# Interface swaps in a minibinder against L(+)-tartrate dehydratase subunit alpha

The target is the alpha subunit of bacterial L(+)-tartrate dehydratase. Its site comprises helices and loops that present hydrophobic patches among polar and charged side chains. Every structure and every effect on binding described here is computed by modelling the interface, and none is measured.

Target sequence: MELKTQILEMIRLSSTNLSADVEKAIIDAAAKEDEGSPAKNALNTIVENIKLARQQSTPICQDTGALIFYVDYKAGGEEKVYIDAIGEAVKVATAKQYLRPNAVDPVTGKNSGNNTGTNAPYIHFHQWDKDYTRIRFMQKGGGCENCGTQYRLPDITLGAGRDLKGVRKCIIDAIYNAQGQGCAPGIIGVGIGGDRALSHILAKEQLFRKMGERNIDPEIAALEENVLKDINKLGIGPMGFGGKTTALEVFIGYQHRHPATFYVSIAYMCWANRRKMMTIKDGEVTYA

Starting sequence of the 64-residue minibinder: NRDEREKEIQKVSEKAYEIFKENNGDIESVFKAFFYYLEFNEYGYEFLKEIQKDRYLKVLDDDD

A model of the two together, with the target as the first chain:
């Protein structure tokens, strides 16, 4: 089976199916809300929407969003092979109406009509030392993308020093400022360190982790768990209507930084966490 | 002027509360009503932040 056909299936799955771990997290959040509350009604409506989209093979959300690929290729791979296959798969997925056209030229205002354009779809390449290739895909709506932000520590106004306590404050502040605009409850990706660009890339990459997964570094795992609890004390709730669940998860990654810089990047993904992964090993493709 | 700002915040507050009361069940309708209200009132989301401010500050400072 051609690589583009395998990528097309990943796109279809992402657009029409919410992963079981995210769906379960939403169901569990709904169970915690008070009977008759706007929060419970919103979450139950979301659950019904997920089921219907899966049954009908229709998009979970009308906002296709930005199409973002992370390609971890084994040694000897050619990036051009993936660029060509991804580009063709995206055009076909758009023609099949799994995706709405969301690639607009910022100079002319013109929509390409096929979700391709200058550096679109967005592809992040990483050659790794594993003996297989992995392609991860997410669809990131404009609303939640606009909720992303970046801090430089120390932040005097926030009272955030150059430490993990300061990182915690950045995350809480970002979610408070976002309110329900990212279509809460959200999934929060955080990137610590790097330069400004790498910090944002790392933050978005965290959005592929499974619900309940903790960072292998026990200090970061504790931060992930504790800041999620703190966020859910804010009372922003589903869609910003109030409630017990503002975020479903917080996933934090870190990387080395220059001693004079300390960046904290926040990537906000809405409850419609449209992400899918495919693994290519020994000619076999698996989807997760 | 601050007095006029506070009156407008209260007005937005009352409208947001009406939207919550009126839109039980249909998430698309609740979204549209709420974002429509925010679009016509430049302080819609600022109102929500203001009513949450004490909770936010408490959560922010509760790191030991």
């Amino acid at each position: 089976m051609e690589l583009k056909t395998q990528i097309l299936e990943m796109i279809r799955l992402s657009s029409t199916n919410l992963s079981a771990d995210v769906e379960k997290a939403i169901i569990d959040a709904a169970a915690k809300e008070d009977e008759g509350s706007p929060a419970k009604n919103a979450l139950n409506t979301i659950v019904e929407n997920i089921k219907l989209a899966r049954q009908q093979s229709t998009p979970i959300c009308q906002d296709t969003g930005a199409l973002i690929f992370y390609v971890d290729y084994k040694a000897g791979g050619e990036e051009k092979v993936y660029i060509d296959a991804i580009g063709e798969a995206v055009k076909v997925a758009t023609a099949k109406q799994y995706l709405r056209p969301n690639a607009v030229d910022p100079v002319t205002g013109k929509n390409s009509g096929n979700n391709t354009g200058t550096n679109a779809p967005y592809i992040h390449f990483h050659q790794w030392d594993k003996d297989y290739t992995r392609i991860r895909f997410m669809q990131k709506g404009g609303g939640c993308e606009n909720c992303g932000t970046q801090y430089r520590l120390p932040d005097i106004t926030l009272g955030a020093g150059r430490d993990l306590k300061g990182v915690r404050k950045c995350i809480i502040d970002a979610i408070y400022n976002a309110q329900g605009q990212g279509c809460a409850p959200g999934i929060i990706g955080v990137g610590i360190g790097g330069d400004r660009a790498l910090s944002h890339i790392l933050a978005k990459e965290q959005l592929f982790r499974k619900m309940g997964e903790r960072n292998i570094d026990p200090e970061i795992a504790a931060l992930e768990e504790n800041v999620l609890k703190d966020i859910n004390k804010l009372g922003i709730g589903p869609m910003g209507f109030g409630g017990k669940t503002t975020a479903l998860e917080v996933f934090i990654g870190y990387q080395h930084r220059h001693p004079a810089t300390f960046y904290v990047s926040i990537a906000y993904m809405c409850w419609a966490n449209r992400r899918k992964m495919m693994t290519i090993k020994d000619g076999e493709v698996t989807y997760a | 002027n601050r007095d006029e700002r506070e009156k407008e915040i209260q007005k937005v507050s009352e409208k947001a509360y009406e939207i919550f009361k009126e839109n039980n069940g249909d998430i698309e309708s609740v979204f549209k009503a709420f974002f429509y209200y925010l679009e016509f009132n430049e302080y819609g989301y600022e109102f929500l932040k203001e009513i949450q401010k004490d909770r936010y500050l408490k959560v922010l400072d509760d790191d030991d």

Initially, the binder engages through helix 2. Its Ile27, Phe31 and Phe34 meet target Thr45, Ile46, Met239 and Phe241, while its Tyr56, Val59 and Leu60 gather around target Ile172. Each variant is compared with the parent sequence, meaning the best design at that point.

## Helix 1 and the start of helix 2

Variant p.Gln10Arg matches the parent sequence in predicted affinity. Neither side chain at this helix 1 position holds a steady contact with the target, which may be why the added charge matters little. Gln10 stays.

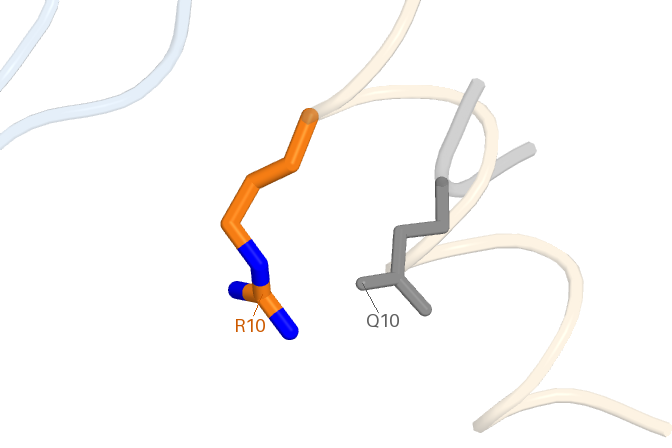
Swap p.Gln10Arg, with the old binder overlaid on the new pose and no target residue near enough to draw; close-ups show old side chains in gray, new ones in orange and target residues in blue. Throughout, dashed lines are the polar contacts of just the one model drawn; some don't hold up in repeat predictions, and the text doesn't count them.

The p.Ile27Leu variant is predicted to bind the target about as well. Early in helix 2, isoleucine rests against target Thr45 and Ile46, whereas leucine meets target Trp271. One hydrophobic contact seems to substitute for another, and the swap is not retained.

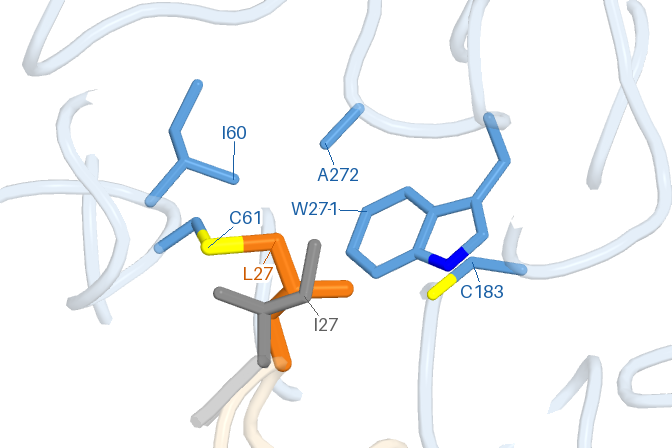
Swap p.Ile27Leu near target Ile60, Cys61, Cys183 and Trp271, with the old binder overlaid on the new pose.

## The C-terminal half of helix 2

For the p.Asp63Leu variant, the predicted binding affinity improves. Aspartate at the end of helix 2 forms a salt bridge with target Arg168, while leucine lies against target Lys165, Arg168 and Lys169. These basic residues have long aliphatic stems, which plausibly suit a nonpolar partner. Binder Asp64 also gains a salt bridge to target Lys169, although binder Val59 and Leu60 lose backbone hydrogen bonds to target Arg168. This variant becomes the parent sequence.

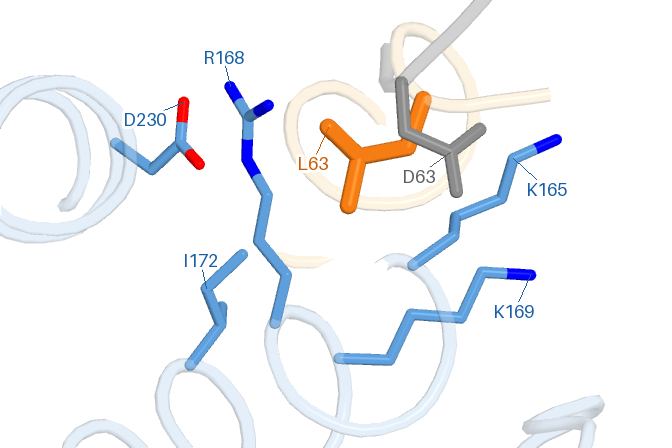
Swap p.Asp63Leu with target Lys165, Arg168, Lys169, Ile172 and Asp230.

Variant p.Arg55Leu has lower computed affinity than the parent sequence. Arginine sits against target Leu234, but leucine only grazes that residue and target Lys233. The shorter, branched side chain probably lacks the necessary reach, and Arg55 is kept.

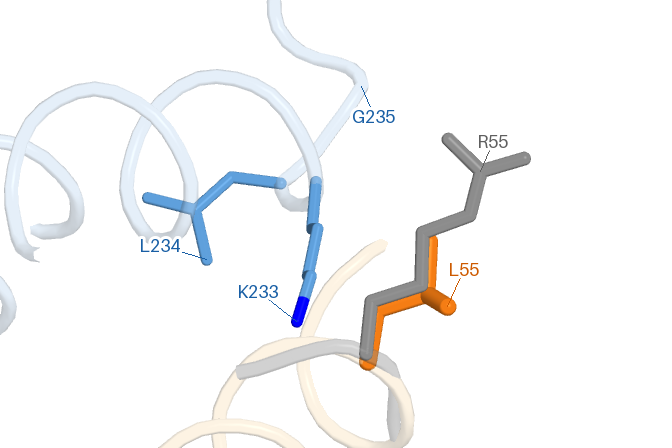
Swap p.Arg55Leu with target Lys233, Leu234 and Gly235.

The p.Gln52Asn variant is expected to bind about as well. Both amides form a hydrogen bond to target Gln179 and contact target Ile236, so the shorter one appears to do the same job. The parent sequence is unchanged.

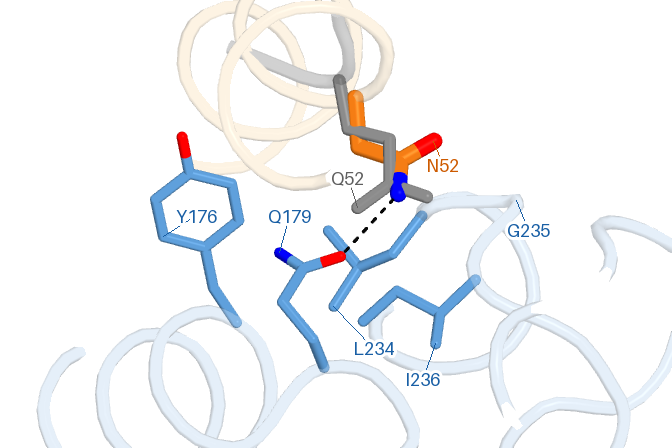
Swap p.Gln52Asn with target Tyr176, Gln179 and Ile236.

For the p.Lys53Arg variant, the modelled affinity holds steady. Either residue merely brushes target Tyr176, and the charge is conserved, consistent with a peripheral role. Lys53 remains.

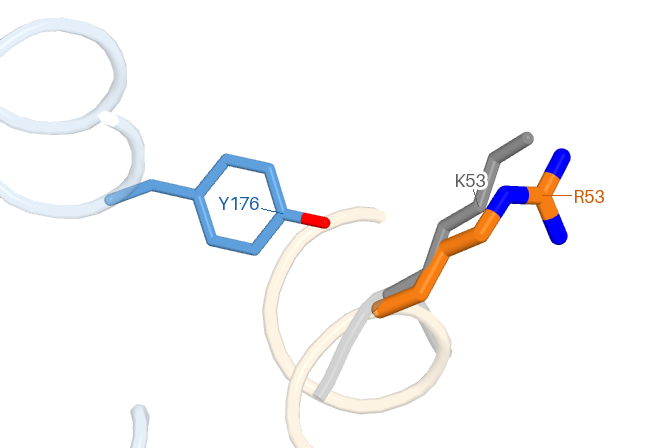
Swap p.Lys53Arg beside target Tyr176.

Variant p.Leu60Trp shows decreased predicted affinity relative to the parent sequence. Leucine contacts target Lys169 and Ile172, whereas tryptophan keeps the former but trades Ile172 for target Leu158. The bulky ring may fit this aliphatic patch less closely, and Leu60 stays.

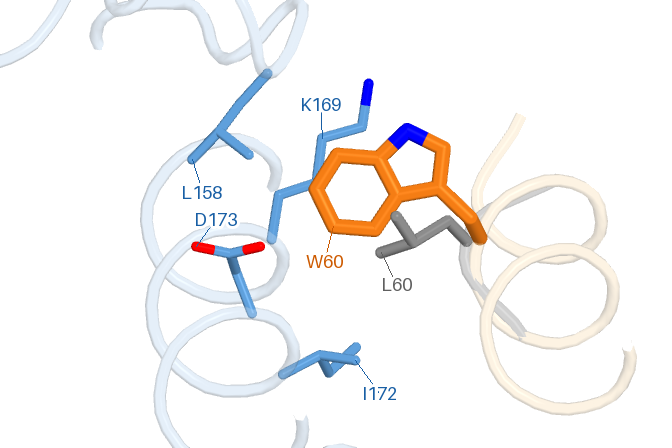
Swap p.Leu60Trp with target Leu158, Lys169, Ile172 and Asp173.

The p.Glu50Asp variant binds about as well in the model. Glutamate only skims target Tyr176, and aspartate has no steady partner. Shortening the side chain preserves its charge and sacrifices little contact, but the swap is not adopted.

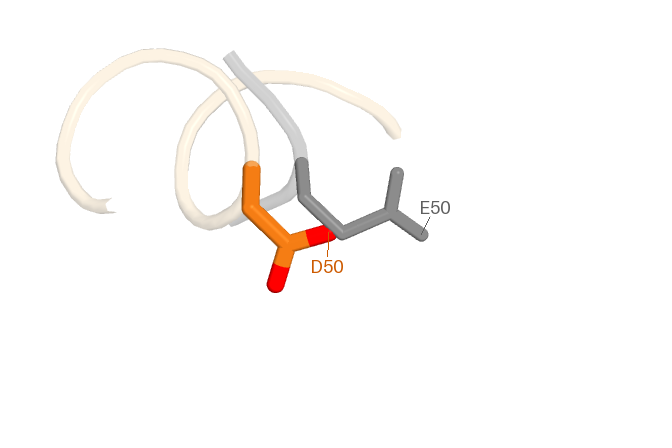
Swap p.Glu50Asp, with no target residue close enough to draw.

## Along the two helices and the C-terminal tail

For the p.Leu38Ala variant, the computed affinity declines. Leucine in helix 2 leans on target Phe241, while alanine makes no steady contact. Binder Ile9 and Ser13 also lose their respective contacts with target Pro38 and Asn41, suggesting that bulk here helps seat both helices. Leu38 is kept.

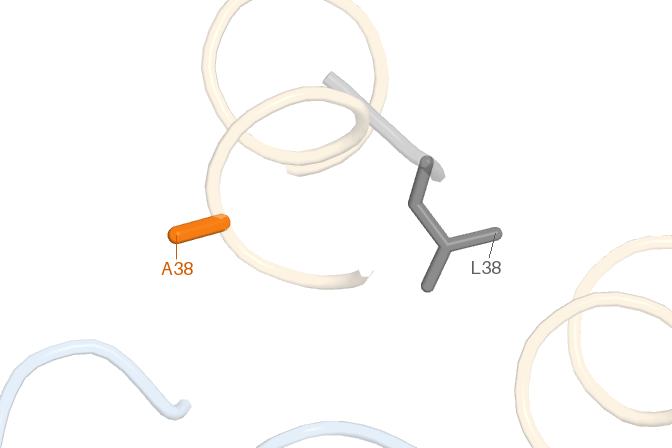
Swap p.Leu38Ala, with the old binder overlaid on the new pose and no target residue in drawing range.

Variant p.Phe20Tyr is level with the parent sequence in predicted affinity. In helix 1, phenylalanine spans target Thr45, Glu48, Asn49 and Leu52, of which tyrosine retains only Thr45. The broader aromatic contact therefore seems dispensable. The parent sequence stands.

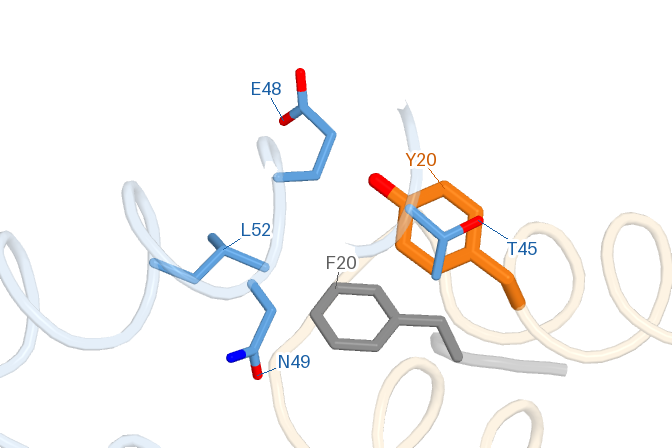
Swap p.Phe20Tyr with target Thr45, Glu48, Asn49 and Leu52.

The p.Glu50Lys variant is predicted to bind the target worse. Lysine loses the faint contact with target Tyr176, but so does the tolerated aspartate. The reversal of charge is thus a likelier cause than that lost contact, and the swap is dropped.

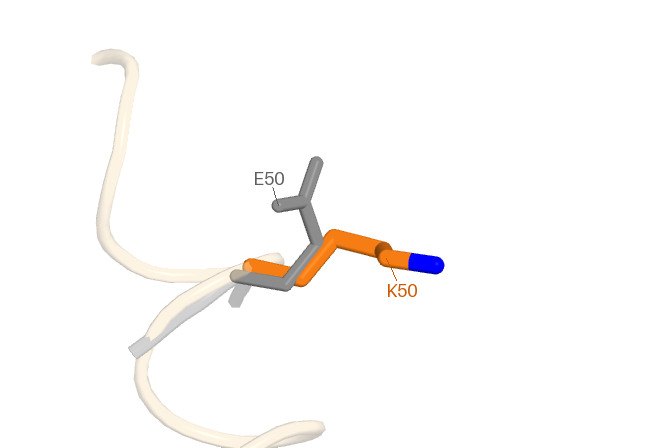
Swap p.Glu50Lys, with no target residue near enough to show.

For the p.Asp64Gly variant, the expected affinity holds steady. The terminal aspartate's salt bridge with target Lys169 gives way to a backbone hydrogen bond with the same residue, which may compensate. Asp64 remains.

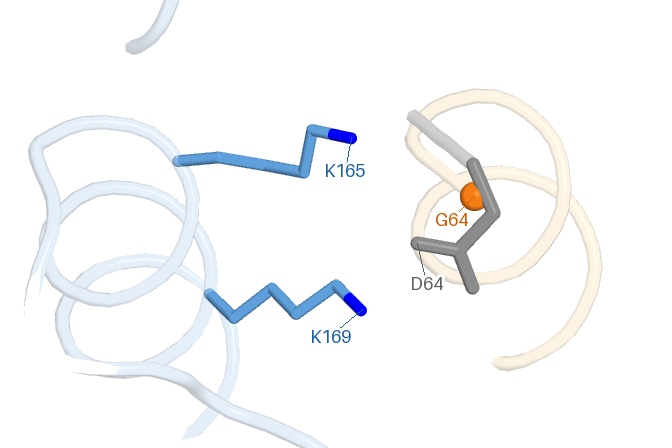
Swap p.Asp64Gly with target Lys165 and Lys169.

Variant p.Glu50Phe has decreased modelled affinity relative to the parent sequence. Like glutamate, phenylalanine makes only glancing contact with target Tyr176, so direct contacts do not explain the decline. Taken together, the aspartate, lysine and phenylalanine results suggest a preference for negative charge here. Glu50 stays.

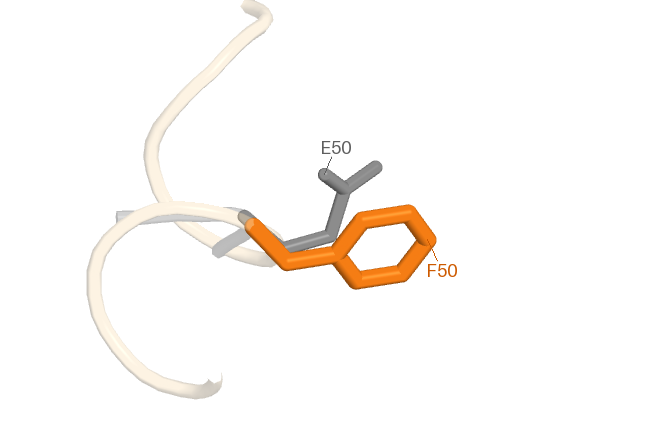
Swap p.Glu50Phe, with no target residue in drawing range.

## The connecting loop and its flanks

The p.Gly25Leu variant is predicted to bind far worse. Glycine, in the loop between the binder's helices, lightly touches target Asn49 and Gln62. The variant cannot be placed reliably on the target, so its contacts are unknown. Glycine may permit a turn or a close approach that leucine cannot, and it is retained.

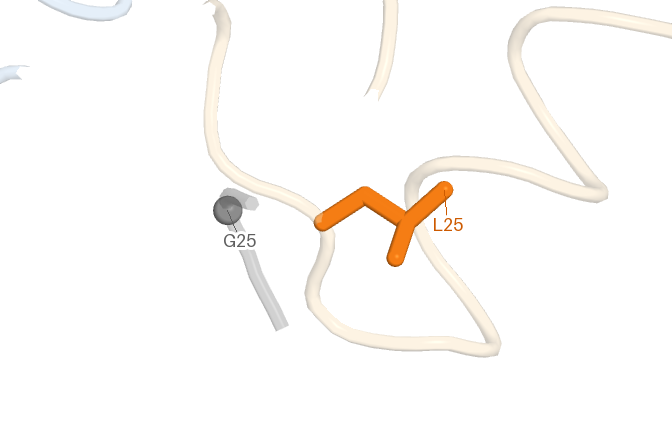
Swap p.Gly25Leu, with the variant overlaid on the earlier design's pose and no target residue close enough to draw.

For the p.Ile27Tyr variant, the computed affinity is essentially unchanged. In the current parent sequence, isoleucine contacts target Thr45, Asn49, Cys61 and Trp271. Tyrosine instead meets target Pro59 in a shifted pose, where binder Val30 and Phe31 gain contacts with target Asn49 and Gln62, respectively. As with leucine, the interface appears to accommodate the swap by rearranging. Ile27 stays.

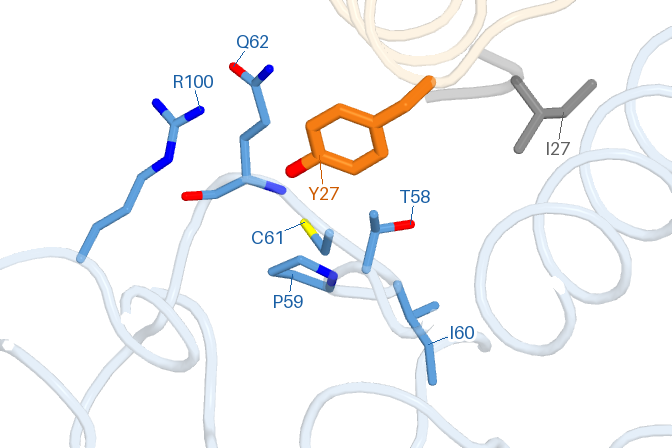
Swap p.Ile27Tyr near target Pro59, Ile60, Cys61 and Gln62, with the old binder overlaid on the new pose.

Variant p.Phe20Arg shows greatly increased predicted affinity relative to the parent sequence. Where phenylalanine covers target Thr45, Glu48, Asn49 and Leu52, arginine lies along target Asn44 and Thr45 and forms a hydrogen bond to the latter. A flexible hydrogen-bond donor plausibly suits this polar helix face better than either aromatic ring. The pose also shifts: binder Ser13 gains a backbone hydrogen bond to target Asn41, binder Tyr17 settles against that same residue, and binder Ile27 reaches target Leu52. Some of the benefit may therefore come from this wider reseating. The swap is carried forward.

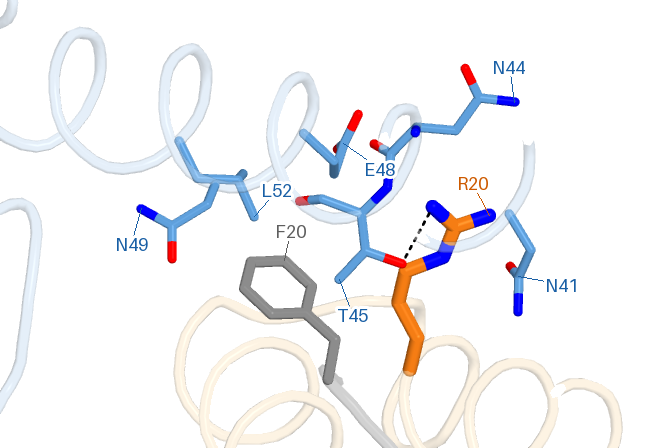
Swap p.Phe20Arg with target Asn41, Asn44, Thr45, Glu48, Asn49 and Leu52.

## The whole interface

The best design is p.Phe20Arg/p.Asp63Leu. It is predicted to bind far better than the starting design, and its interface is modelled with confidence.

Final sequence: NRDEREKEIQKVSEKAYEIRKENNGDIESVFKAFFYYLEFNEYGYEFLKEIQKDRYLKVLDDLD

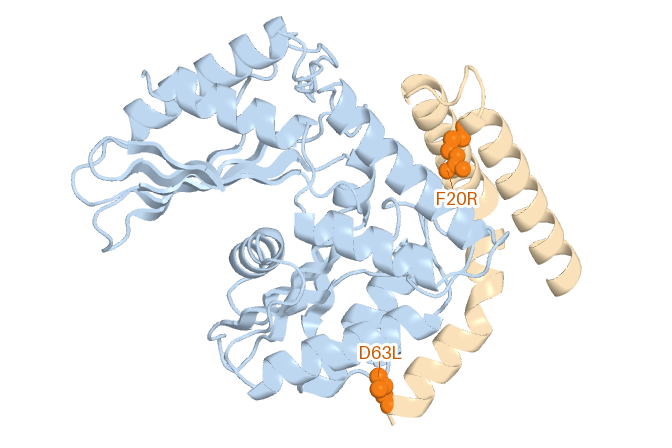
The final complex, with the target in pale blue, the binder in pale orange and the side chains of p.Phe20Arg/p.Asp63Leu as orange spheres.

The predictions favor arginine at binder position 20, against target Asn44 and Thr45, and leucine at position 63, against the stems of target Lys165, Arg168 and Lys169. They also favor keeping binder Leu38, which ends up against target Cys183 and Met239, binder Leu60 against target Ile172, and the long binder Arg55 against target Leu234.

Other binder residues carry much of the final interface, although no swap tests them. Phe31, Phe34 and Tyr37 supply aromatic packing across target Cys61, Trp271 and Met239. Tyr45 and Lys49 form hydrogen bonds with target Asn177, while binder Tyr56 and Val59 cover target Ile172 and Leu234.

Binder positions 10, 27, 52, 53 and 64 tolerate the swaps tried, without predicted gain. The predictions argue against alanine at 38, leucine at 55, tryptophan at 60 and replacing the acidic residue at 50 with lysine or phenylalanine. Above all, they disfavor leucine in place of the loop's Gly25.